Scientist: The most distinctive residue at this site is a lysine, set in a loop between an aspartate and a leucine. It belongs to our target, a biotin/lipoyl-binding protein from Phytoplasma.

The target sequence is: MYELKFADIGEGINEGTVLTWNCKVGDKVKEGDVLVIVETDKLQADITAPKTGTITKIGYQEGENVNVGDVLAVIEEE

The starting nanobody, numbered sequentially rather than by an antibody scheme, is: DVQLVESGGGLVQPGGSLRLSCAASGRTSGLEAMGWFRQAPGKEREFIGAIFIESGFIYYALSEYGRFTISRDNSKNTLYLQMNSLRPEDTAVYYCAASRTIDILDPGAYAYWGQGTLVTVSS

The two are predicted to dock like this:
């Protein structure tokens, strides 16, 4: 089980808004696939799969705010 | 102890595309991020985007949304910048940089820089 979190990158960026999900619960994803796009006031983040596996949970919907450290998705690794 | 070498710059017509490469060598273990910056004449160095090495997460400056794509070779140590729909205002020296910290927006946080590669967009 891998928890995909919205990472701290400094710069005073503490939150963002989920723009687009490119996957859903049950999808198989490969390492490097862009899973979700999050926008902050300074940056757009393309959050990629760090491991190949299956999406078992999505914690936020498009349009919702997320904070640094929040779990965006759960991946069951292969 | 890290060397970065950019390539792929040149003269291109408006609307064209270029792909820049940055080969990293030396003590590359422990790098947190690699990124691209550019500097047009008379302007400050501008952040384009960066990739975090471990996660593969990619961050882009909002101003360049949609035209530029950052990727990294799975064999590692090579960072790419794909630039599409180029405009004369994209003319600049493009720099590859690497950091051992998570602070990706500040040029001062990057300890390693390439020599830069010139991109000229002109008809």
């Amino acid at each position: 089980m891998y928890e995909l979190k919205f990472a701290d990158i400094g710069e005073g960026i503490n939150e963002g808004t989920v723009l687009t999900w490119n996957c859903k619960v049950g999808d198989k994803v490969k390492e490097g696939d862009v899973l979700v796009i999050v926008e902050t006031d300074k940056l757009q983040a393309d959050i990629t799969a760090p491991k190949t596996g299956t999406i078992t949970k999505i914690g936020y919907q498009e349009g919702e705010n997320v904070n640094v450290g929040d779990v965006l998705a759960v991946i069951e690794e292969e | 102890d890290v060397q970065l070498v950019e390539s792929g710059g040149g003269l291109v017509q408006p609307g064209g595309s270029l792909r820049l490469s940055c080969a990293a060598s030396g003590r590359t273990s422990g790098l947190e991020a690699m990124g691209w910056f550019r500097q047009a004449p008379g302007k400050e160095r501008e952040f384009i985007g960066a990739i975090f090495i471990e996660s593969g997460f990619i961050y882009y400056a909002l101003s360049e949304y949609g035209r530029f794509t950052i990727s990294r070779d799975n064999s590692k140590n090579t960072l790419y910048l794909q630039m599409n729909s180029l405009r004369p205002e994209d003319t600049a020296v493009y720099y590859c940089a690497a950091s051992r910290t998570i602070d990706i927006l500040d040029p001062g946080a990057y300890a390693y820089w390439g020599q830069g590669t010139l991109v000229t967009v002109s008809s």

Colleague: All the structures and binding outcomes here are computational estimates, and none has been measured. Each candidate is built on the best design so far, the baseline, and compared with it.

Scientist: After L105G, in the binder's CDR3 loop, how well does it bind?

Colleague: It is predicted to bind far less well. Leu105 rests against the target's Glu11, Lys42 and Leu43. Glycine keeps the backbone hydrogen bond to Glu11, and the binder's Asp106 adds another, but these apparently cannot replace the lost side-chain packing.

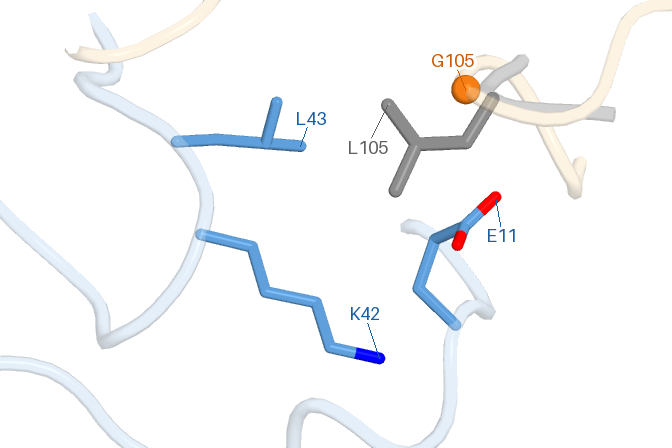
L105G is shown near target Glu11, Lys42 and Leu43, with the old side chain in gray, the new residue in orange and the target's residues in blue. Each close-up shows one of several predicted models, with close polar atoms joined by dashes; some don't hold up in repeat predictions, and the text doesn't count them.

Scientist: Is S55N, in CDR2, predicted to give a better binder?

Colleague: Yes, it is predicted better and becomes the baseline. Ser55 makes a backbone hydrogen bond to target Thr48, whereas asparagine only brushes Ala7, Thr48 and Pro50. Those contacts do not explain the gain.

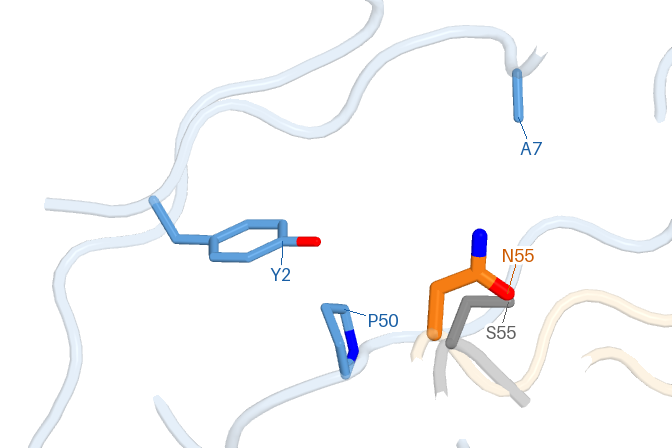
S55N is shown with target Tyr2, Ala7 and Pro50.

Scientist: What does G56N, next door, do to affinity?

Colleague: Predicted affinity decreases, so glycine stays. Both residues make the backbone hydrogen bond to target Thr48. The cost may lie in loop shape, since glycine adopts backbone angles that other residues reach less easily.

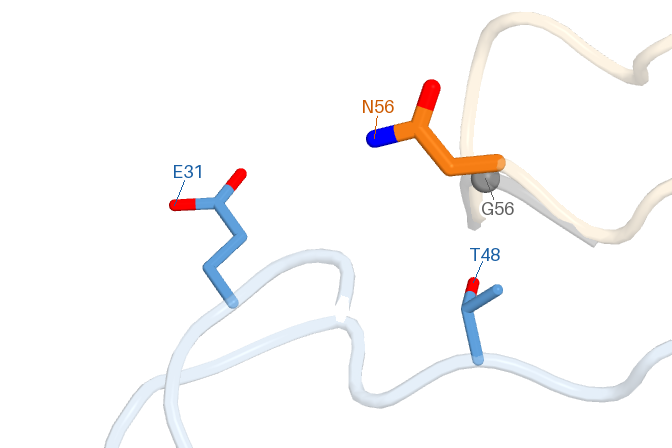
G56N is shown with target Glu31 and Thr48.

Scientist: How does I58L, also in CDR2, stack up against the baseline?

Colleague: It comes out ahead in predicted binding and is carried forward. The main chain still hydrogen-bonds to the backbone of target Asp46, and leucine now packs against that residue too. Branching farther from the backbone may give it an easier fit.

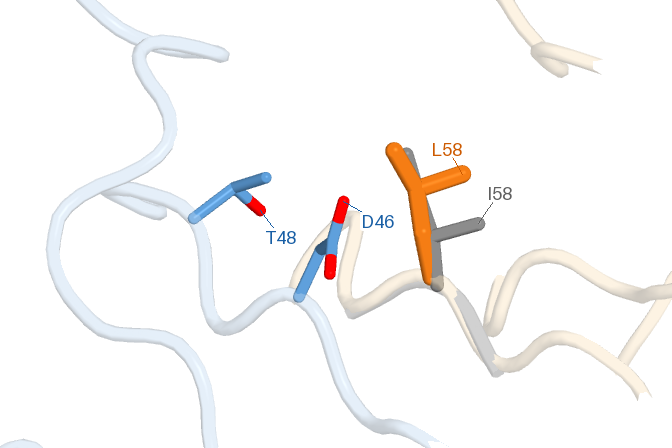
I58L is shown with target Asp46 and Thr48.

Scientist: How well does the nanobody bind after I102T, in CDR3?

Colleague: About as well as before, by prediction, so the baseline stands. Ile102 lies against the target's Asp8 and Ile9, while the smaller, more polar threonine only grazes them and Gly10. That packing seems dispensable.

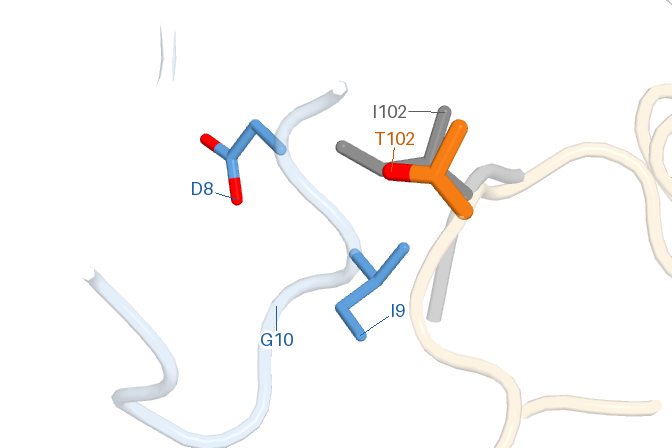
I102T is shown with target Asp8, Ile9 and Gly10.

Scientist: Is the L58V candidate expected to bind better?

Colleague: No, it is predicted worse. Valine preserves the backbone pairing with target Asp46 but loses the packing against it. Valine and isoleucine both branch right beside the backbone and both trail leucine, which suggests that shape matters here beyond hydrophobicity.

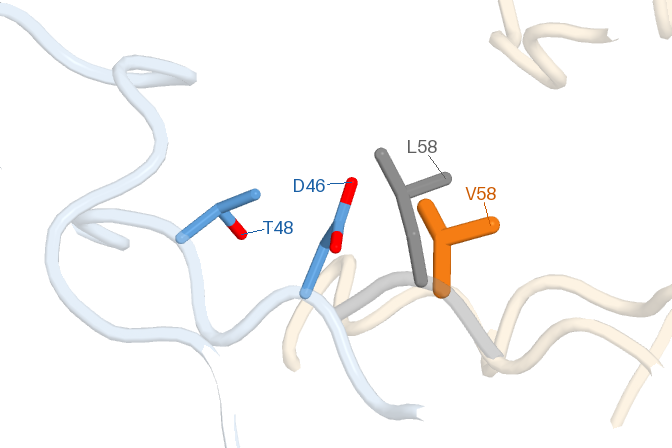
L58V is shown with target Asp46 and Thr48.

Scientist: What is the effect on affinity of I102L+D103N, both in CDR3?

Colleague: There is no discernible predicted effect, and neither is kept. Leu102 trades packing for a light touch on target Asp8, Ile9 and Gly10. Asn103 removes a negative charge near target Glu11 but makes only faint contact. Relief from repulsion could offset lost packing, or both changes could be unimportant.

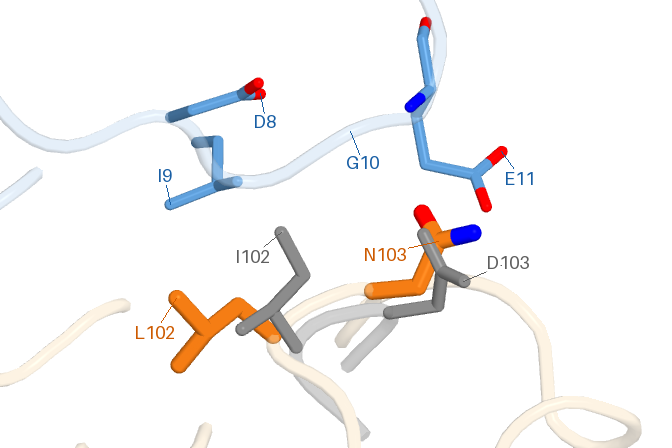
I102L+D103N is shown with target Asp8, Ile9, Gly10 and Glu11.

Scientist: Where does L105W stand against the baseline?

Colleague: Behind it in predicted binding. Tryptophan still meets target Lys42 and Leu43 but no longer packs against Glu11. The binder's Asp103 also stops sitting close to that like-charged glutamate, without rescuing the candidate. The large, rigid ring probably fits this spot less well than leucine.

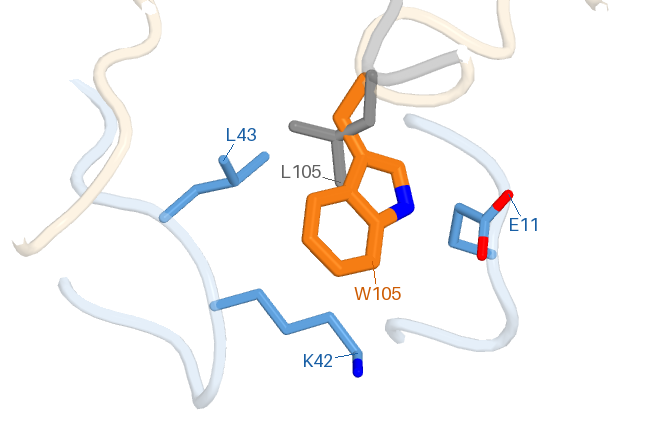
L105W is shown with target Glu11, Lys42 and Leu43.

Scientist: Back in CDR2, how is binding after F57N?

Colleague: It is expected to be about the same, so Phe57 stays. Its ring spans the target's Leu4, Ala7, Ile47 and Thr48. Asparagine packs only against Ile47 but hydrogen-bonds to the Thr48 backbone, which may compensate for the smaller footprint.

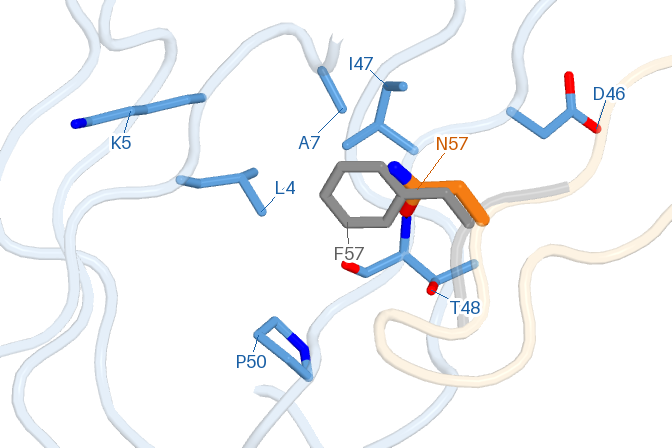
F57N is shown with target residues including Leu4, Ala7, Ile47 and Thr48.

Scientist: Is F52L+I102T, spanning CDR2 and CDR3, predicted to be the better binder?

Colleague: Yes, it is predicted better, and both substitutions enter the baseline. Leu52 sits against target Ile9 as phenylalanine does, and Thr102 now hydrogen-bonds to the backbone of target Asp8. The binder's Ile104 also settles against Ile9, although its Asp106 comes near the like-charged target Glu11. Since I102T alone is neutral, the gain seems to need F52L, either by itself or together with the threonine.

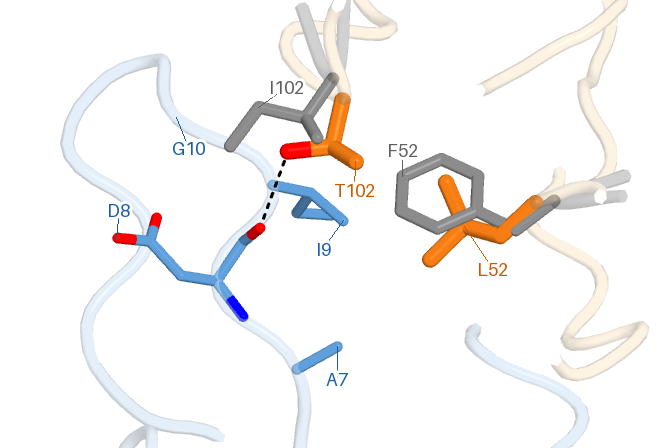
F52L+I102T is shown with target Ala7, Asp8, Ile9 and Gly10.

Scientist: How does R100L+P107Q, in CDR3, affect affinity?

Colleague: Computed affinity shows no clear change, and the baseline holds. Neither position has a consistent contact with the target, before or after. The binder's Ile104 picks up packing against target Leu43, with no evident benefit.

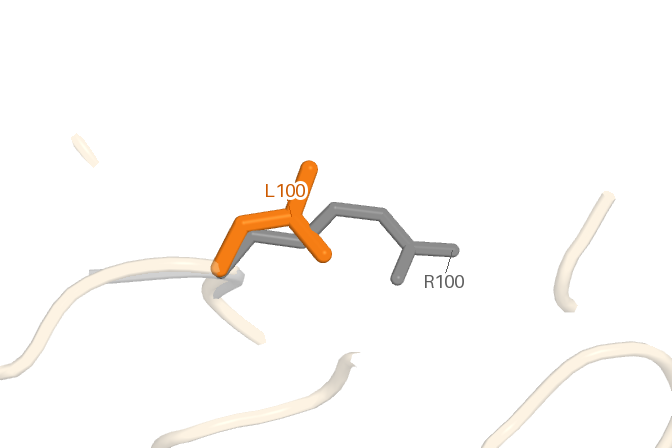
R100L is shown, with no target residue close enough to be drawn.

Scientist: How does I104V, in the same loop, compare with the baseline?

Colleague: Roughly level in predicted binding, so Ile104 remains. Valine is a carbon smaller yet still reaches target Ile9. The binder's Leu52 loses its own contact with Ile9, which appears tolerable.

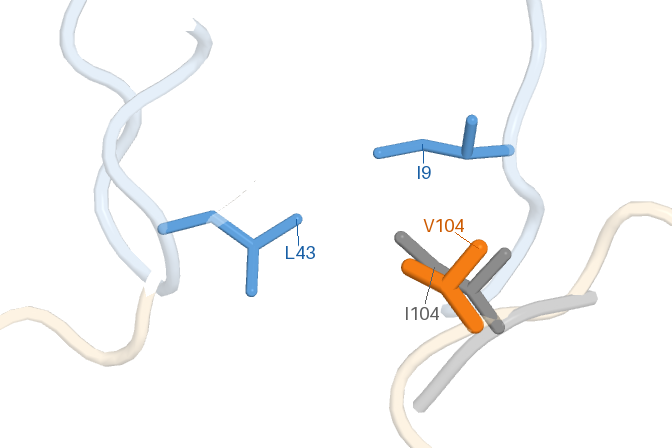
I104V is shown with target Ile9 and Leu43.

Scientist: After N55F+L105T, how well does the nanobody bind?

Colleague: Less well, the predictions say. Asn55 leans on target Pro50 in this baseline, and Phe55 exchanges that for a backbone hydrogen bond to Thr48. Thr105 gives up leucine's packing and merely skims target Ile13 and Leu43. Elsewhere, binder Leu52 loses contact with Ile9, and Asp106 is no longer near Glu11. Losing Leu105 is a plausible cause, given the other substitutions there, but this pair cannot apportion the blame.

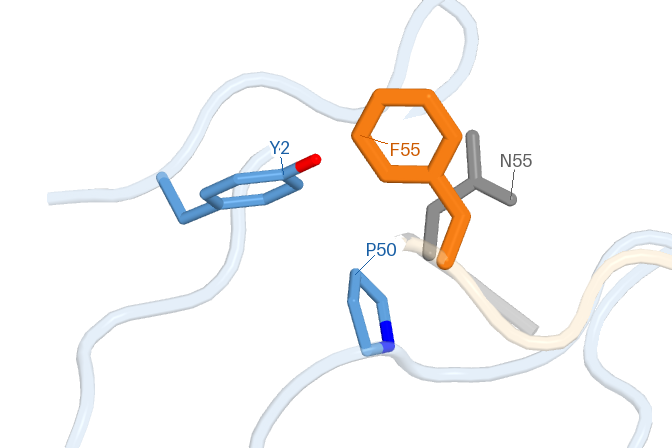
N55F is shown with target Tyr2 and Pro50.

Scientist: Is F57W predicted to improve binding?

Colleague: No, it is predicted comparable and is not kept. Tryptophan retains phenylalanine's contacts, extends to target Lys5 and Phe6, and hydrogen-bonds to the Thr48 backbone, while binder Leu52 loses touch with Ile9. A wider footprint need not mean stronger predicted binding.

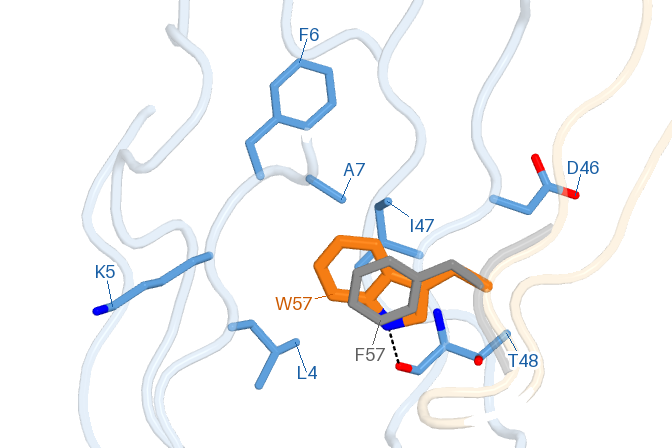
F57W is shown with target residues including Leu4, Lys5, Phe6, Ala7, Ile47 and Thr48.

Scientist: And what does F57I do to affinity?

Colleague: Predicted affinity falls sharply. Isoleucine holds on to target Ile47 alone. Binder Leu58 gains packing against Asp46, but Leu52, Asn55 and Thr102 lose their respective contacts with target Ile9, Pro50 and Asp8. Size alone cannot be the reason, because asparagine is tolerated. Isoleucine offers neither a broad ring nor a side-chain hydrogen bond, and its branching may unsettle the neighbours.

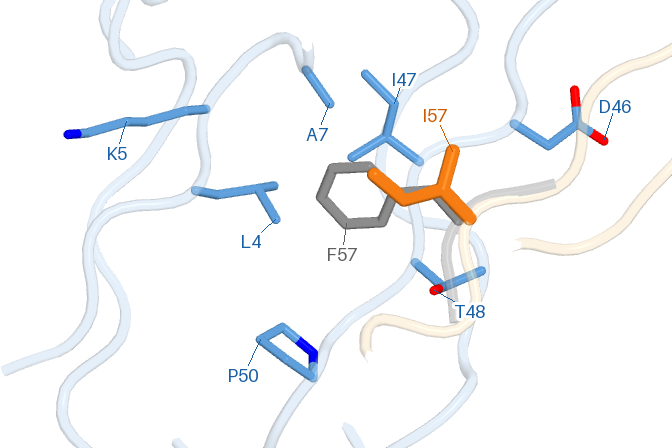
F57I is shown with target residues including Leu4, Ala7, Ile47 and Thr48.

Scientist: How does Y59E+T102F, in CDR2 and CDR3, stack up?

Colleague: Far behind the baseline in predicted binding. Tyr59 covers the target's Ile9, Leu43 and Ala45. Glutamate loses Leu43 and brings a charge to that hydrophobic patch. Phe102 forfeits the hydrogen bond to target Asp8 and hardly meets Ile9 and Gly10. The binder's Asn55 and Ile104 also lose their packing, although its Leu58 gains some against Asp46 and its Asp106 no longer lies near Glu11. The misplaced charge is a likely cost, but neither substitution is tested alone.

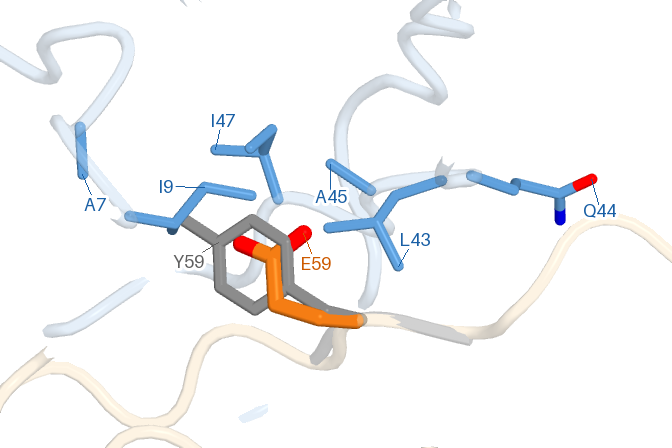
Y59E is shown with target residues including Ile9, Leu43 and Ala45.

Scientist: Which design is best overall?

Colleague: The one carrying F52L+S55N+I58L+I102T. It is predicted to bind far better than the start, and its interface is modelled with confidence.

Its sequence is: DVQLVESGGGLVQPGGSLRLSCAASGRTSGLEAMGWFRQAPGKEREFIGAILIENGFLYYALSEYGRFTISRDNSKNTLYLQMNSLRPEDTAVYYCAASRTTDILDPGAYAYWGQGTLVTVSS

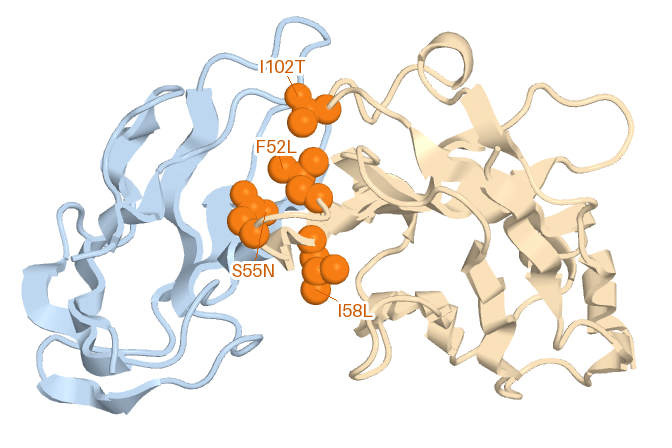
The whole complex is shown with the target in pale blue, the binder in pale orange and the side chains of F52L+S55N+I58L+I102T as orange spheres.

Scientist: So what does this target want from a binder?

Colleague: The predictions favor backbone pairing along a target strand, with hydrophobic packing beside it. The binder's Leu58 and Tyr60 pair with target Asp46 and Gln44, and its Gly56 bonds to Thr48. Target Ile9 is covered by Leu52, Tyr59 and Ile104, and target Leu43 by Phe47, Tyr59, Leu62 and Leu105, with Leu62 and Leu105 also meeting target Lys42. Framework Lys76 adds a salt bridge to target Glu31, though no candidate tests the framework.

For the binder's side chains, the predictions favor leucine at 58 and 105, asparagine at 55, glycine at 56, and Leu52 together with Thr102. Position 57 accepts an aromatic ring or a hydrogen-bonding asparagine, and 104 accepts isoleucine or valine. They argue against isoleucine at 57, branching next to the backbone at 58, and a much smaller or bulkier residue at 105. More tentatively, they also argue against a negative charge at 59, over the target's hydrophobic patch.